Changing a nanobody's CDR3 against an MpsC domain protein

The target is the Na+-translocating membrane potential-generating system MpsC domain-containing protein from Nitrospira, possibly just one domain of it: MAQARNKADIEYAVMLAILNFHTEFMKSNYAHVRVQMSPDEIDVTLTRQGSVPAEMRLARSEEGCALLRQVHEAMFVSCEDILRERIEPVVERKVREMVTTLDPLSGQSRIAIRF

The starting nanobody, numbered sequentially along its chain, is: QVQLVESGGGSVQAGGSLRLSCAASGSTSAISAMGWYRQAPGKQRELVAAIKSSGSTDYADFVKGRFTISRDNAKNTVYLQMNSLKPEDTAVYYCKATLITRGSGVEFTIYWGQGTQVTVSS

This is the structural model for those sequences.
């Protein structure tokens, strides 16, 4: 059951957990992070600070984008249990599913956390 | 959008003092924290000092009481008073602002200034 905390307080706590997780395990710096909670989902958008020139060259083709997306998703899956353990206490709900996507050209990624 | 302009850098002999200023302009009401980072050639950018909108401060261990961060809320300006300067303090000093805004969700955004050079001669 949700606590006495309001939606914005929960979103803020999730934002901190996401940032700490990414700093620790993904070693990424972000210029922007947005967290929005709905009844059955938390939508997280992250925009990476800066770019790696070699990745930008790789992203010029669909094959390169697909590879970058696959690496992103694989790295996320490898640490998913850690993120789940940090999110569930904050939202006081069991996480059913977490899905991530990446746009290699913009450096924007999304995490959908479903309950 | 927030713009950050640093000033007050320069050259000084070891043991001297400098006062850095960082003026924030634009959409400043959402600023939750401001601070100073520094980067010497070939090194990573590192925290020097930060101050939250609450007034709470945080200092890197190497500061050891030599630097003091403060804020003038009316001017949206933060200051770094640097005393007992050492040659190892030589670096480009960057102002950072962290914004947290709330609306249909919560957003976290980081802005950096252009940097100001501090040079401490032995």

All structures and effects below are predictions from a structural model, and none has been checked by experiment.

1. The first mutant is p.Gly105Asn + p.Val106Ile, in the binder's CDR3, with the starting design as the reference. Gly105 only brushes the target's Glu11, Arg34, Val35 and Gln36. Val106 rests on the target's helix at Glu11, Tyr12 and Met15, and forms a backbone hydrogen bond with its strand at Val35. The modelled interaction gets weaker, with no reliable pose. Both side chains grow, so crowding is plausible, but this pair alone cannot show which matters.

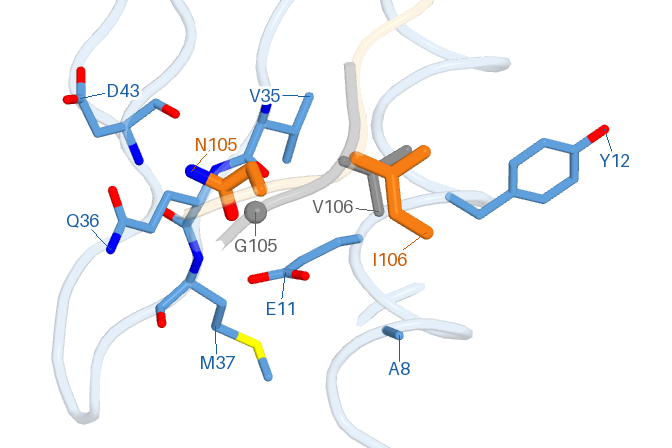
p.Gly105Asn + p.Val106Ile laid onto the reference pose near target Glu11, Tyr12 and Val35, with old side chains gray, new ones orange and target residues blue. Throughout, dashed lines are the polar contacts of just the one model drawn; the text goes by what most predictions agree on, which may be fewer bonds.

2. p.Glu107Trp replaces a binder glutamate that lies against the target's His32 and Arg34, hydrogen bonding to the first and forming a salt bridge with the second. The result is a weaker modelled interaction and an uncertain binding position. Tryptophan cannot pair with arginine's charge as a carboxylate does, which probably contributes.

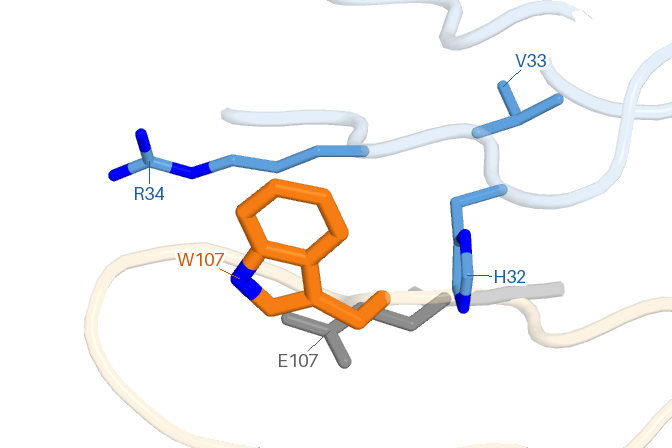
p.Glu107Trp beside target His32, Val33 and Arg34.

3. In p.Arg102Lys + p.Val106Pro, the binder's Arg102 only grazes target Ala8, Asp9 and Tyr12, while Val106 meets both helix and strand. The modelled interaction weakens sharply, and no dependable pose emerges. Proline is the likelier cause, since it has no backbone NH and would disturb pairing with target Val35.

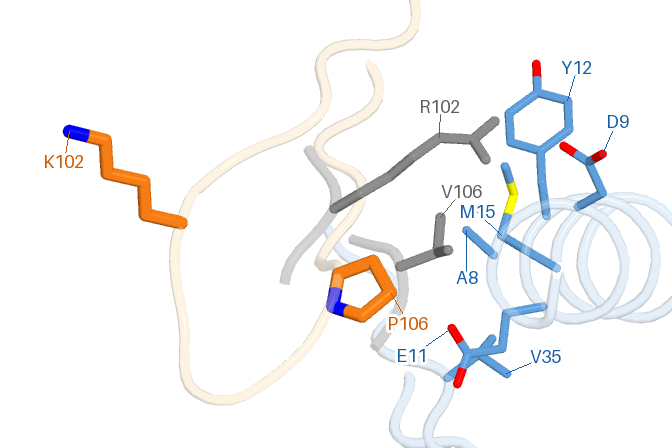
p.Arg102Lys + p.Val106Pro near target Ala8, Tyr12, Met15 and Val35.

4. p.Val106His is a single change to the binder valine resting on target Glu11, Tyr12 and Met15. The modelled interaction becomes much weaker, and the nanobody cannot be placed with confidence. A rigid, polar ring seems a poor match for the largely nonpolar space that valine fills.

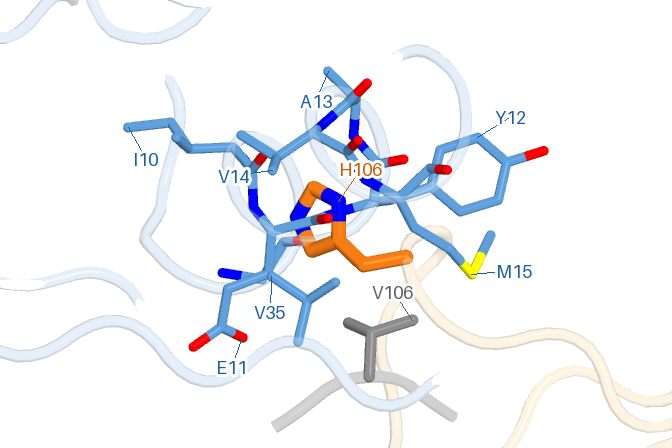
p.Val106His laid onto the reference pose by target Glu11, Tyr12 and Met15.

5. p.Ile100Met alters the binder residue leaning on target Tyr12. The modelled interaction holds about steady. Met100 just reaches target Ala8, and the pose shifts. Binder Lys52 now meets target Tyr12, while binder Arg102 forms a salt bridge with target Glu11 and binder Phe108 packs against it. In exchange, binder Ser104 loses its bond to target Lys7, and binder Glu107 its packing on target His32 and Arg34. Gains and losses apparently cancel.

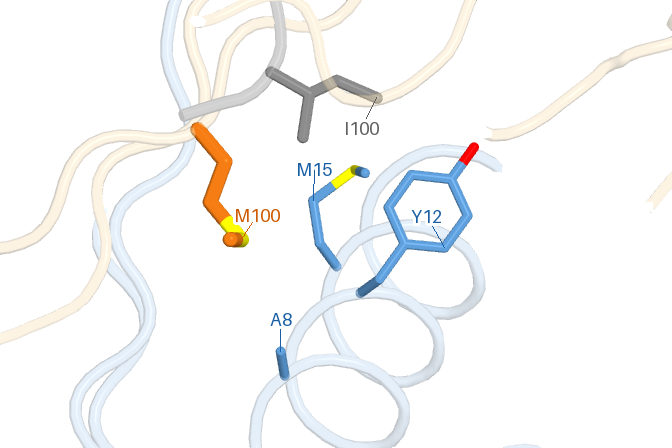
p.Ile100Met near target Ala8, Tyr12 and Met15.

6. With p.Ile110Tyr, the change falls on a binder residue whose backbone hydrogen bonds to that of target Ala31. The modelled interaction gets weaker, leaving the pose in doubt. Tyrosine could in principle make the same bond, so the contacts do not explain the loss.

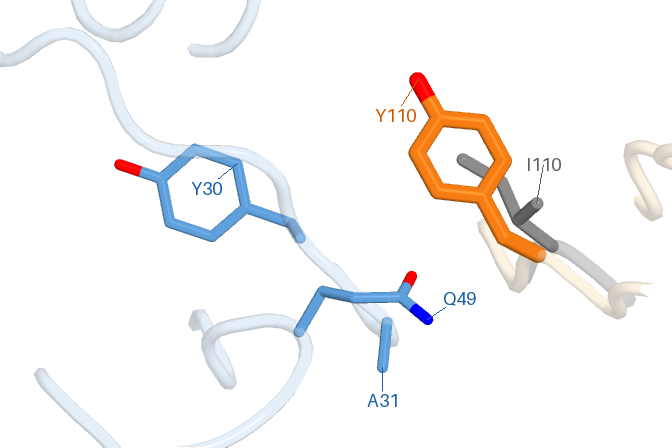
p.Ile110Tyr near target Tyr30, Ala31 and Gln49.

7. p.Ser104Arg replaces a binder serine that hydrogen bonds to target Arg34 and, through a backbone bond, to Lys7. There is no appreciable change in the modelled interaction. Arg104 keeps the Lys7 bond but loses the other and puts a positive charge near Arg34. That tolerance suggests the serine side chain contributes little.

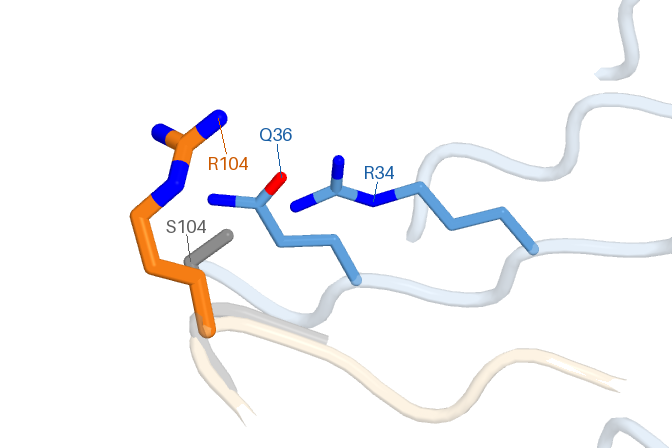
p.Ser104Arg beside target Arg34 and Gln36.

8. Next comes p.Gly105Asn + p.Phe108Trp. Binder Gly105 lies lightly along the target's strand, while Phe108 covers target Met15 and Leu19 and pairs its backbone with Val33. A much weaker modelled interaction follows, without a trustworthy pose. The double ring may be too bulky between helix and strand, though the asparagine could also be responsible.

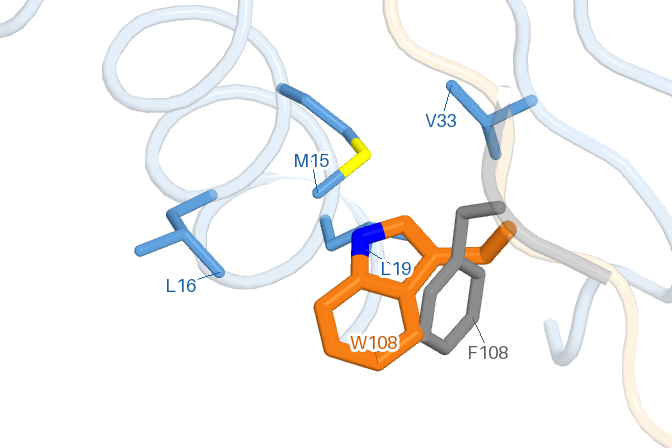
p.Phe108Trp laid onto the reference pose near target Met15, Leu19 and Val33.

9. p.Thr109Asn changes a binder threonine that only skims target Ala31 and His32. The modelled interaction is essentially unchanged. Asn109 settles against His32, but binder Glu107 gives up both its hydrogen bond and its packing there, so one contact seems to be traded for another.

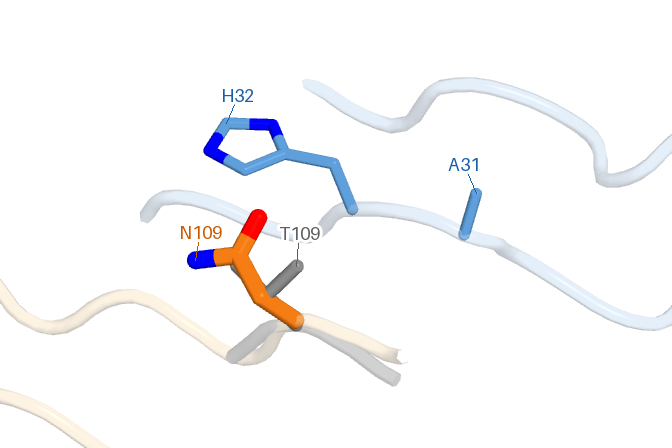
p.Thr109Asn beside target Ala31 and His32.

10. Now p.Gly105Asn stands alone, at the binder glycine that brushes target Glu11 and Arg34 through Gln36. The modelled interaction weakens, and the pose is again unreliable. Glycine may be needed for its small size or its backbone freedom. This change could account for the loss in mutant 1, while the steeper drop in mutant 8 suggests an added cost from Trp108.

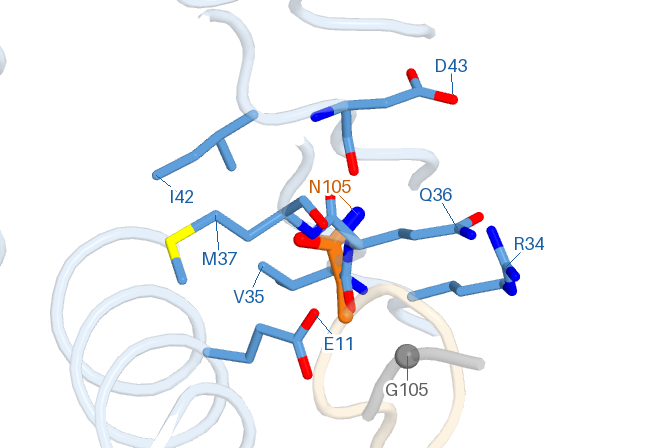
p.Gly105Asn laid onto the reference pose near target Arg34, Val35 and Gln36.

11. p.Ile100Leu moves the branch point of the binder side chain that sits on target Tyr12. The modelled interaction stays about level. Leu100 keeps Tyr12 and also reaches target Met15. As with methionine, a similarly sized hydrophobic residue appears to serve equally well.

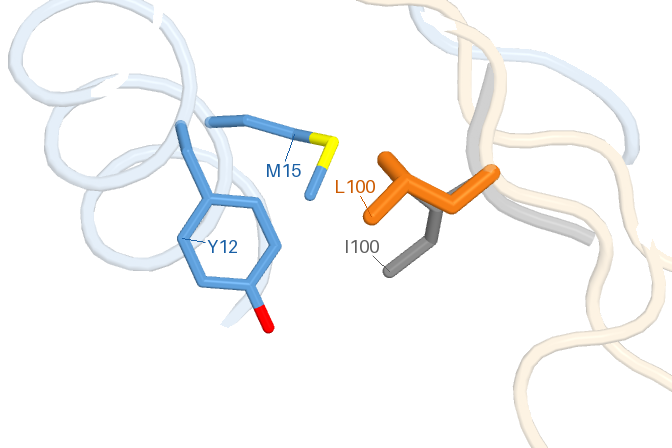
p.Ile100Leu against target Tyr12 and Met15.

12. p.Ser104Arg + p.Glu107Pro changes two binder residues that engage target Arg34, the serine by a hydrogen bond and the glutamate by a salt bridge. The modelled interaction is far weaker, and no convincing pose is found. Since Arg104 alone is neutral, suspicion falls on proline, which removes the negative charge and probably distorts the segment running along the target's strand.

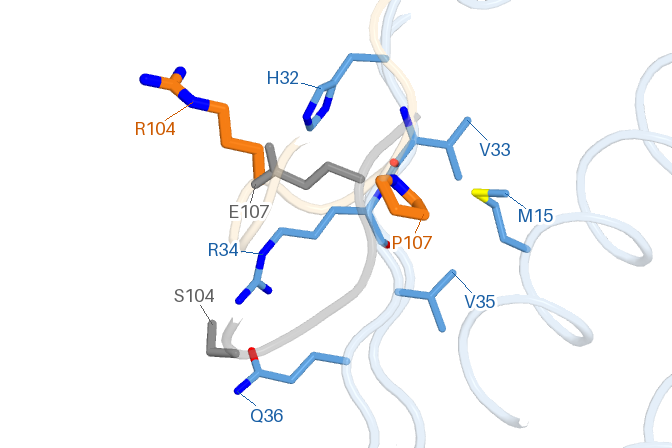
p.Ser104Arg + p.Glu107Pro laid onto the reference pose near target His32 and Arg34.

13. p.Gly105Trp + p.Val106Glu replaces the binder's glycine beside target Gln36 and its valine on Glu11, Tyr12 and Met15. Here the modelled interaction gets much weaker, with no well-defined placement. Either change could be costly: tryptophan adds bulk where even asparagine is poorly tolerated, and glutamate brings a negative charge to a greasy patch beside target Glu11.

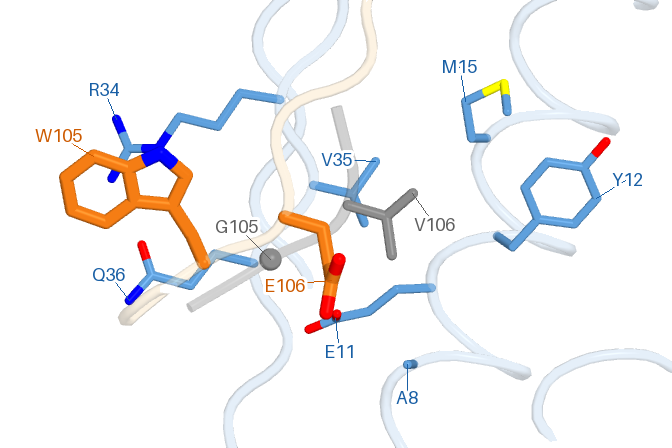
p.Gly105Trp + p.Val106Glu near target Glu11, Tyr12, Met15 and Gln36.

14. p.Ser104Glu returns to the binder serine bonded to target Lys7 and Arg34. The modelled interaction hardly moves. Glu104 makes no salt bridge with either and only grazes target Gln36. With both charges tolerated, this position looks peripheral.

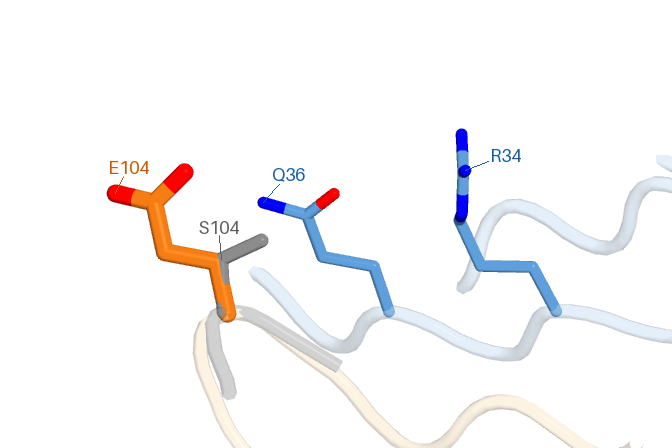
p.Ser104Glu near target Arg34 and Gln36.

15. p.Thr109Trp replaces the binder threonine in faint contact with target Ala31 and His32. The modelled interaction gets stronger, and this mutant becomes the reference. Trp109 packs against His32 and, unlike asparagine, leaves binder Glu107's contacts intact. Its broad ring probably adds useful contact area against the histidine.

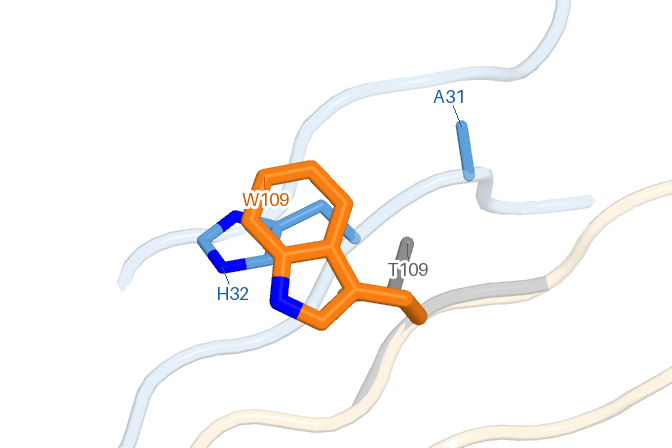
p.Thr109Trp beside target Ala31 and His32.

16. On the Trp109 reference comes p.Val106Leu + p.Phe108Tyr. Binder Val106 and Phe108 together cover target Glu11, Tyr12, Met15 and Leu19, and pair with the backbone at Val35 and Val33. The modelled interaction strengthens, so both changes are carried into a new reference. The new residues keep all those contacts. Elsewhere, binder Ser104 gains a hydrogen bond to target Gln36 and binder Ile110 packs on target Ala31, while binder Glu107 stops packing on target His32. Slightly larger side chains may fit more snugly, but neither change can be credited alone.

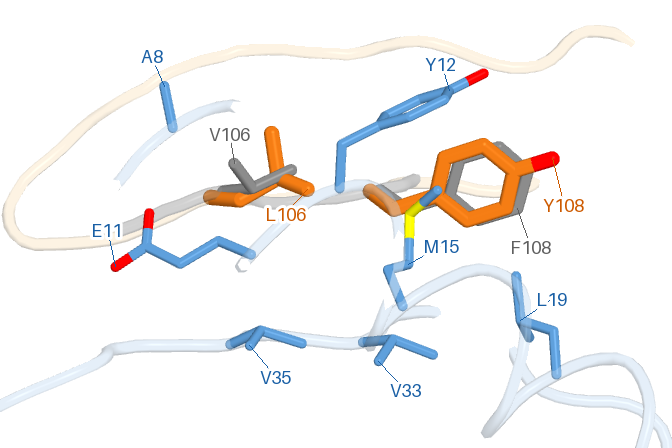
p.Val106Leu + p.Phe108Tyr against target Tyr12, Met15, Leu19, Val33 and Val35.

17. The next pair is p.Arg102Lys + p.Leu106Trp. In this reference, binder Arg102 rests on target Ala8 and forms a salt bridge with Glu11, close to the like-charged Lys7. Binder Leu106 covers target Glu11, Tyr12 and Met15. The modelled interaction gets far weaker. Lys102 keeps the packing and salt bridge. Trp106 retains the Val35 pairing but leaves Met15, packing on Ala8 and hydrogen bonding to its backbone instead. Binder Glu107 regains packing on target His32, and binder Ser104 loses target Gln36. The likeliest explanation is that tryptophan is too large for leucine's spot.

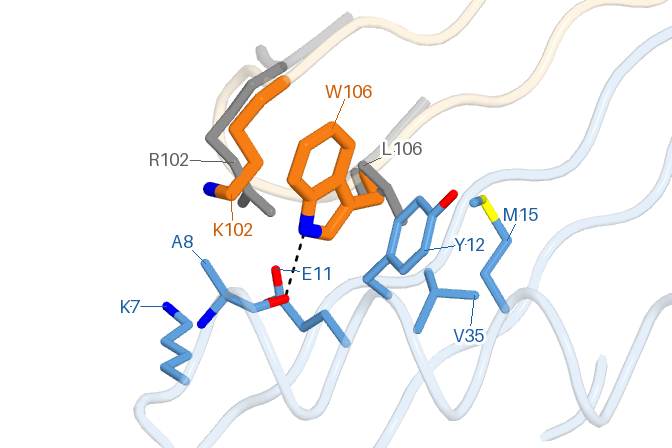
p.Arg102Lys + p.Leu106Trp near target Ala8, Glu11, Tyr12 and Met15.

18. p.Tyr108Leu removes the binder ring lying over target Met15 and Leu19. The modelled interaction remains comparable, and the reference keeps tyrosine. Leu108 holds Met15 and the backbone bond to target Val33 but no longer reaches Leu19. Binder Ile100 loses target Tyr12, while binder Glu107 packs on target His32 again. An aromatic ring therefore seems optional here.

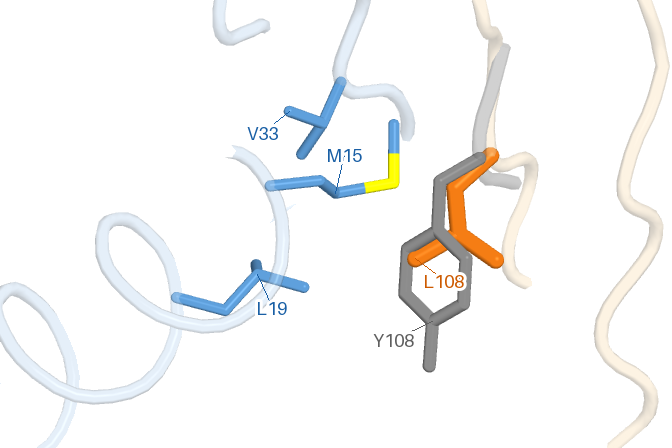
p.Tyr108Leu near target Met15, Leu19 and Val33.

19. p.Arg102Lys + p.Glu107Asp alters two binder residues in salt bridges, with target Glu11 and Arg34 respectively. The modelled interaction ends up about the same, so neither change is kept. Lys102 stays on target Ala8 without the salt bridge, and binder Ser104 loses target Gln36. Asp107 keeps the Arg34 salt bridge and the hydrogen bond to target His32, and packs on both. The carboxylate appears to matter more than its reach. Lysine's apparent harmlessness also points to position 106 as the trouble in mutants 3 and 17.

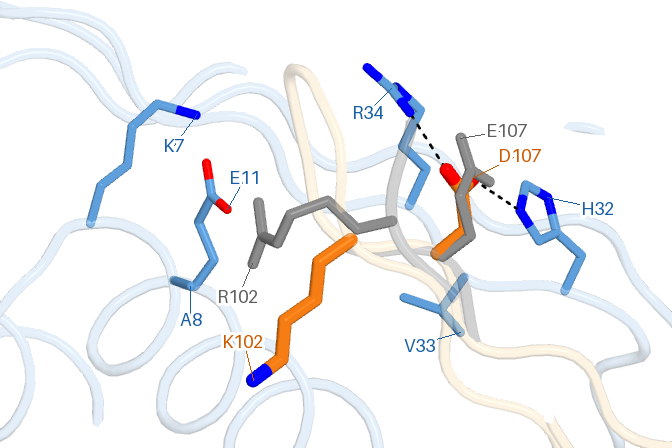
p.Arg102Lys + p.Glu107Asp near target Ala8, Glu11, His32 and Arg34.

The best design overall is mutant 16, carrying p.Val106Leu + p.Phe108Tyr + p.Thr109Trp. Its modelled interaction is far stronger than the starting design's, though its interface is predicted with only moderate confidence.

Its sequence is: QVQLVESGGGSVQAGGSLRLSCAASGSTSAISAMGWYRQAPGKQRELVAAIKSSGSTDYADFVKGRFTISRDNAKNTVYLQMNSLKPEDTAVYYCKATLITRGSGLEYWIYWGQGTQVTVSS

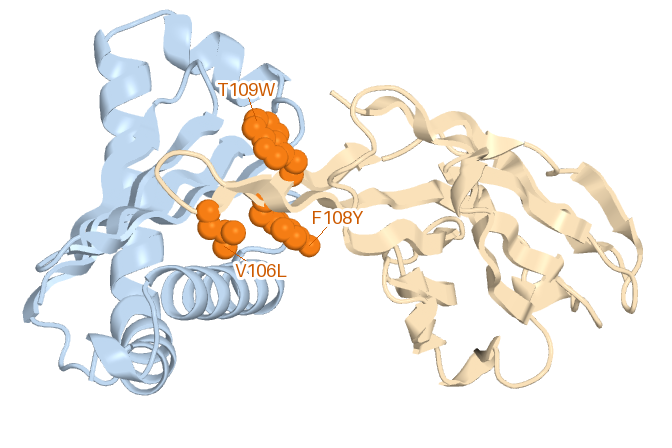
The final complex, with the target pale blue, the binder pale orange and the side chains that differ from the start as orange spheres.

For this target, the predictions favor a CDR3 that runs along the target's strand, with backbone bonds from binder positions 106, 108 and 110 to target Val35, Val33 and Ala31. Toward the target's helix, they favor a medium aliphatic residue at 106, valine or leucine, on Tyr12 and Met15, and phenylalanine, tyrosine or leucine at 108 over Met15. Toward target His32 and Arg34, they favor an acidic residue at 107, with tryptophan at 109 against the histidine. Glycine at 105 and isoleucine at 110 are best retained.

There is more freedom in the binder at 100, which accepts similar hydrophobic residues, at 102, which appears to accept lysine, and at 104, which takes either charge. The predictions argue against side chains at 105, histidine at 106, tryptophan at 107 and tyrosine at 110. From paired changes, and so with less certainty, they also disfavor proline at 106 or 107, glutamate at 106, and tryptophan at 106 or 108.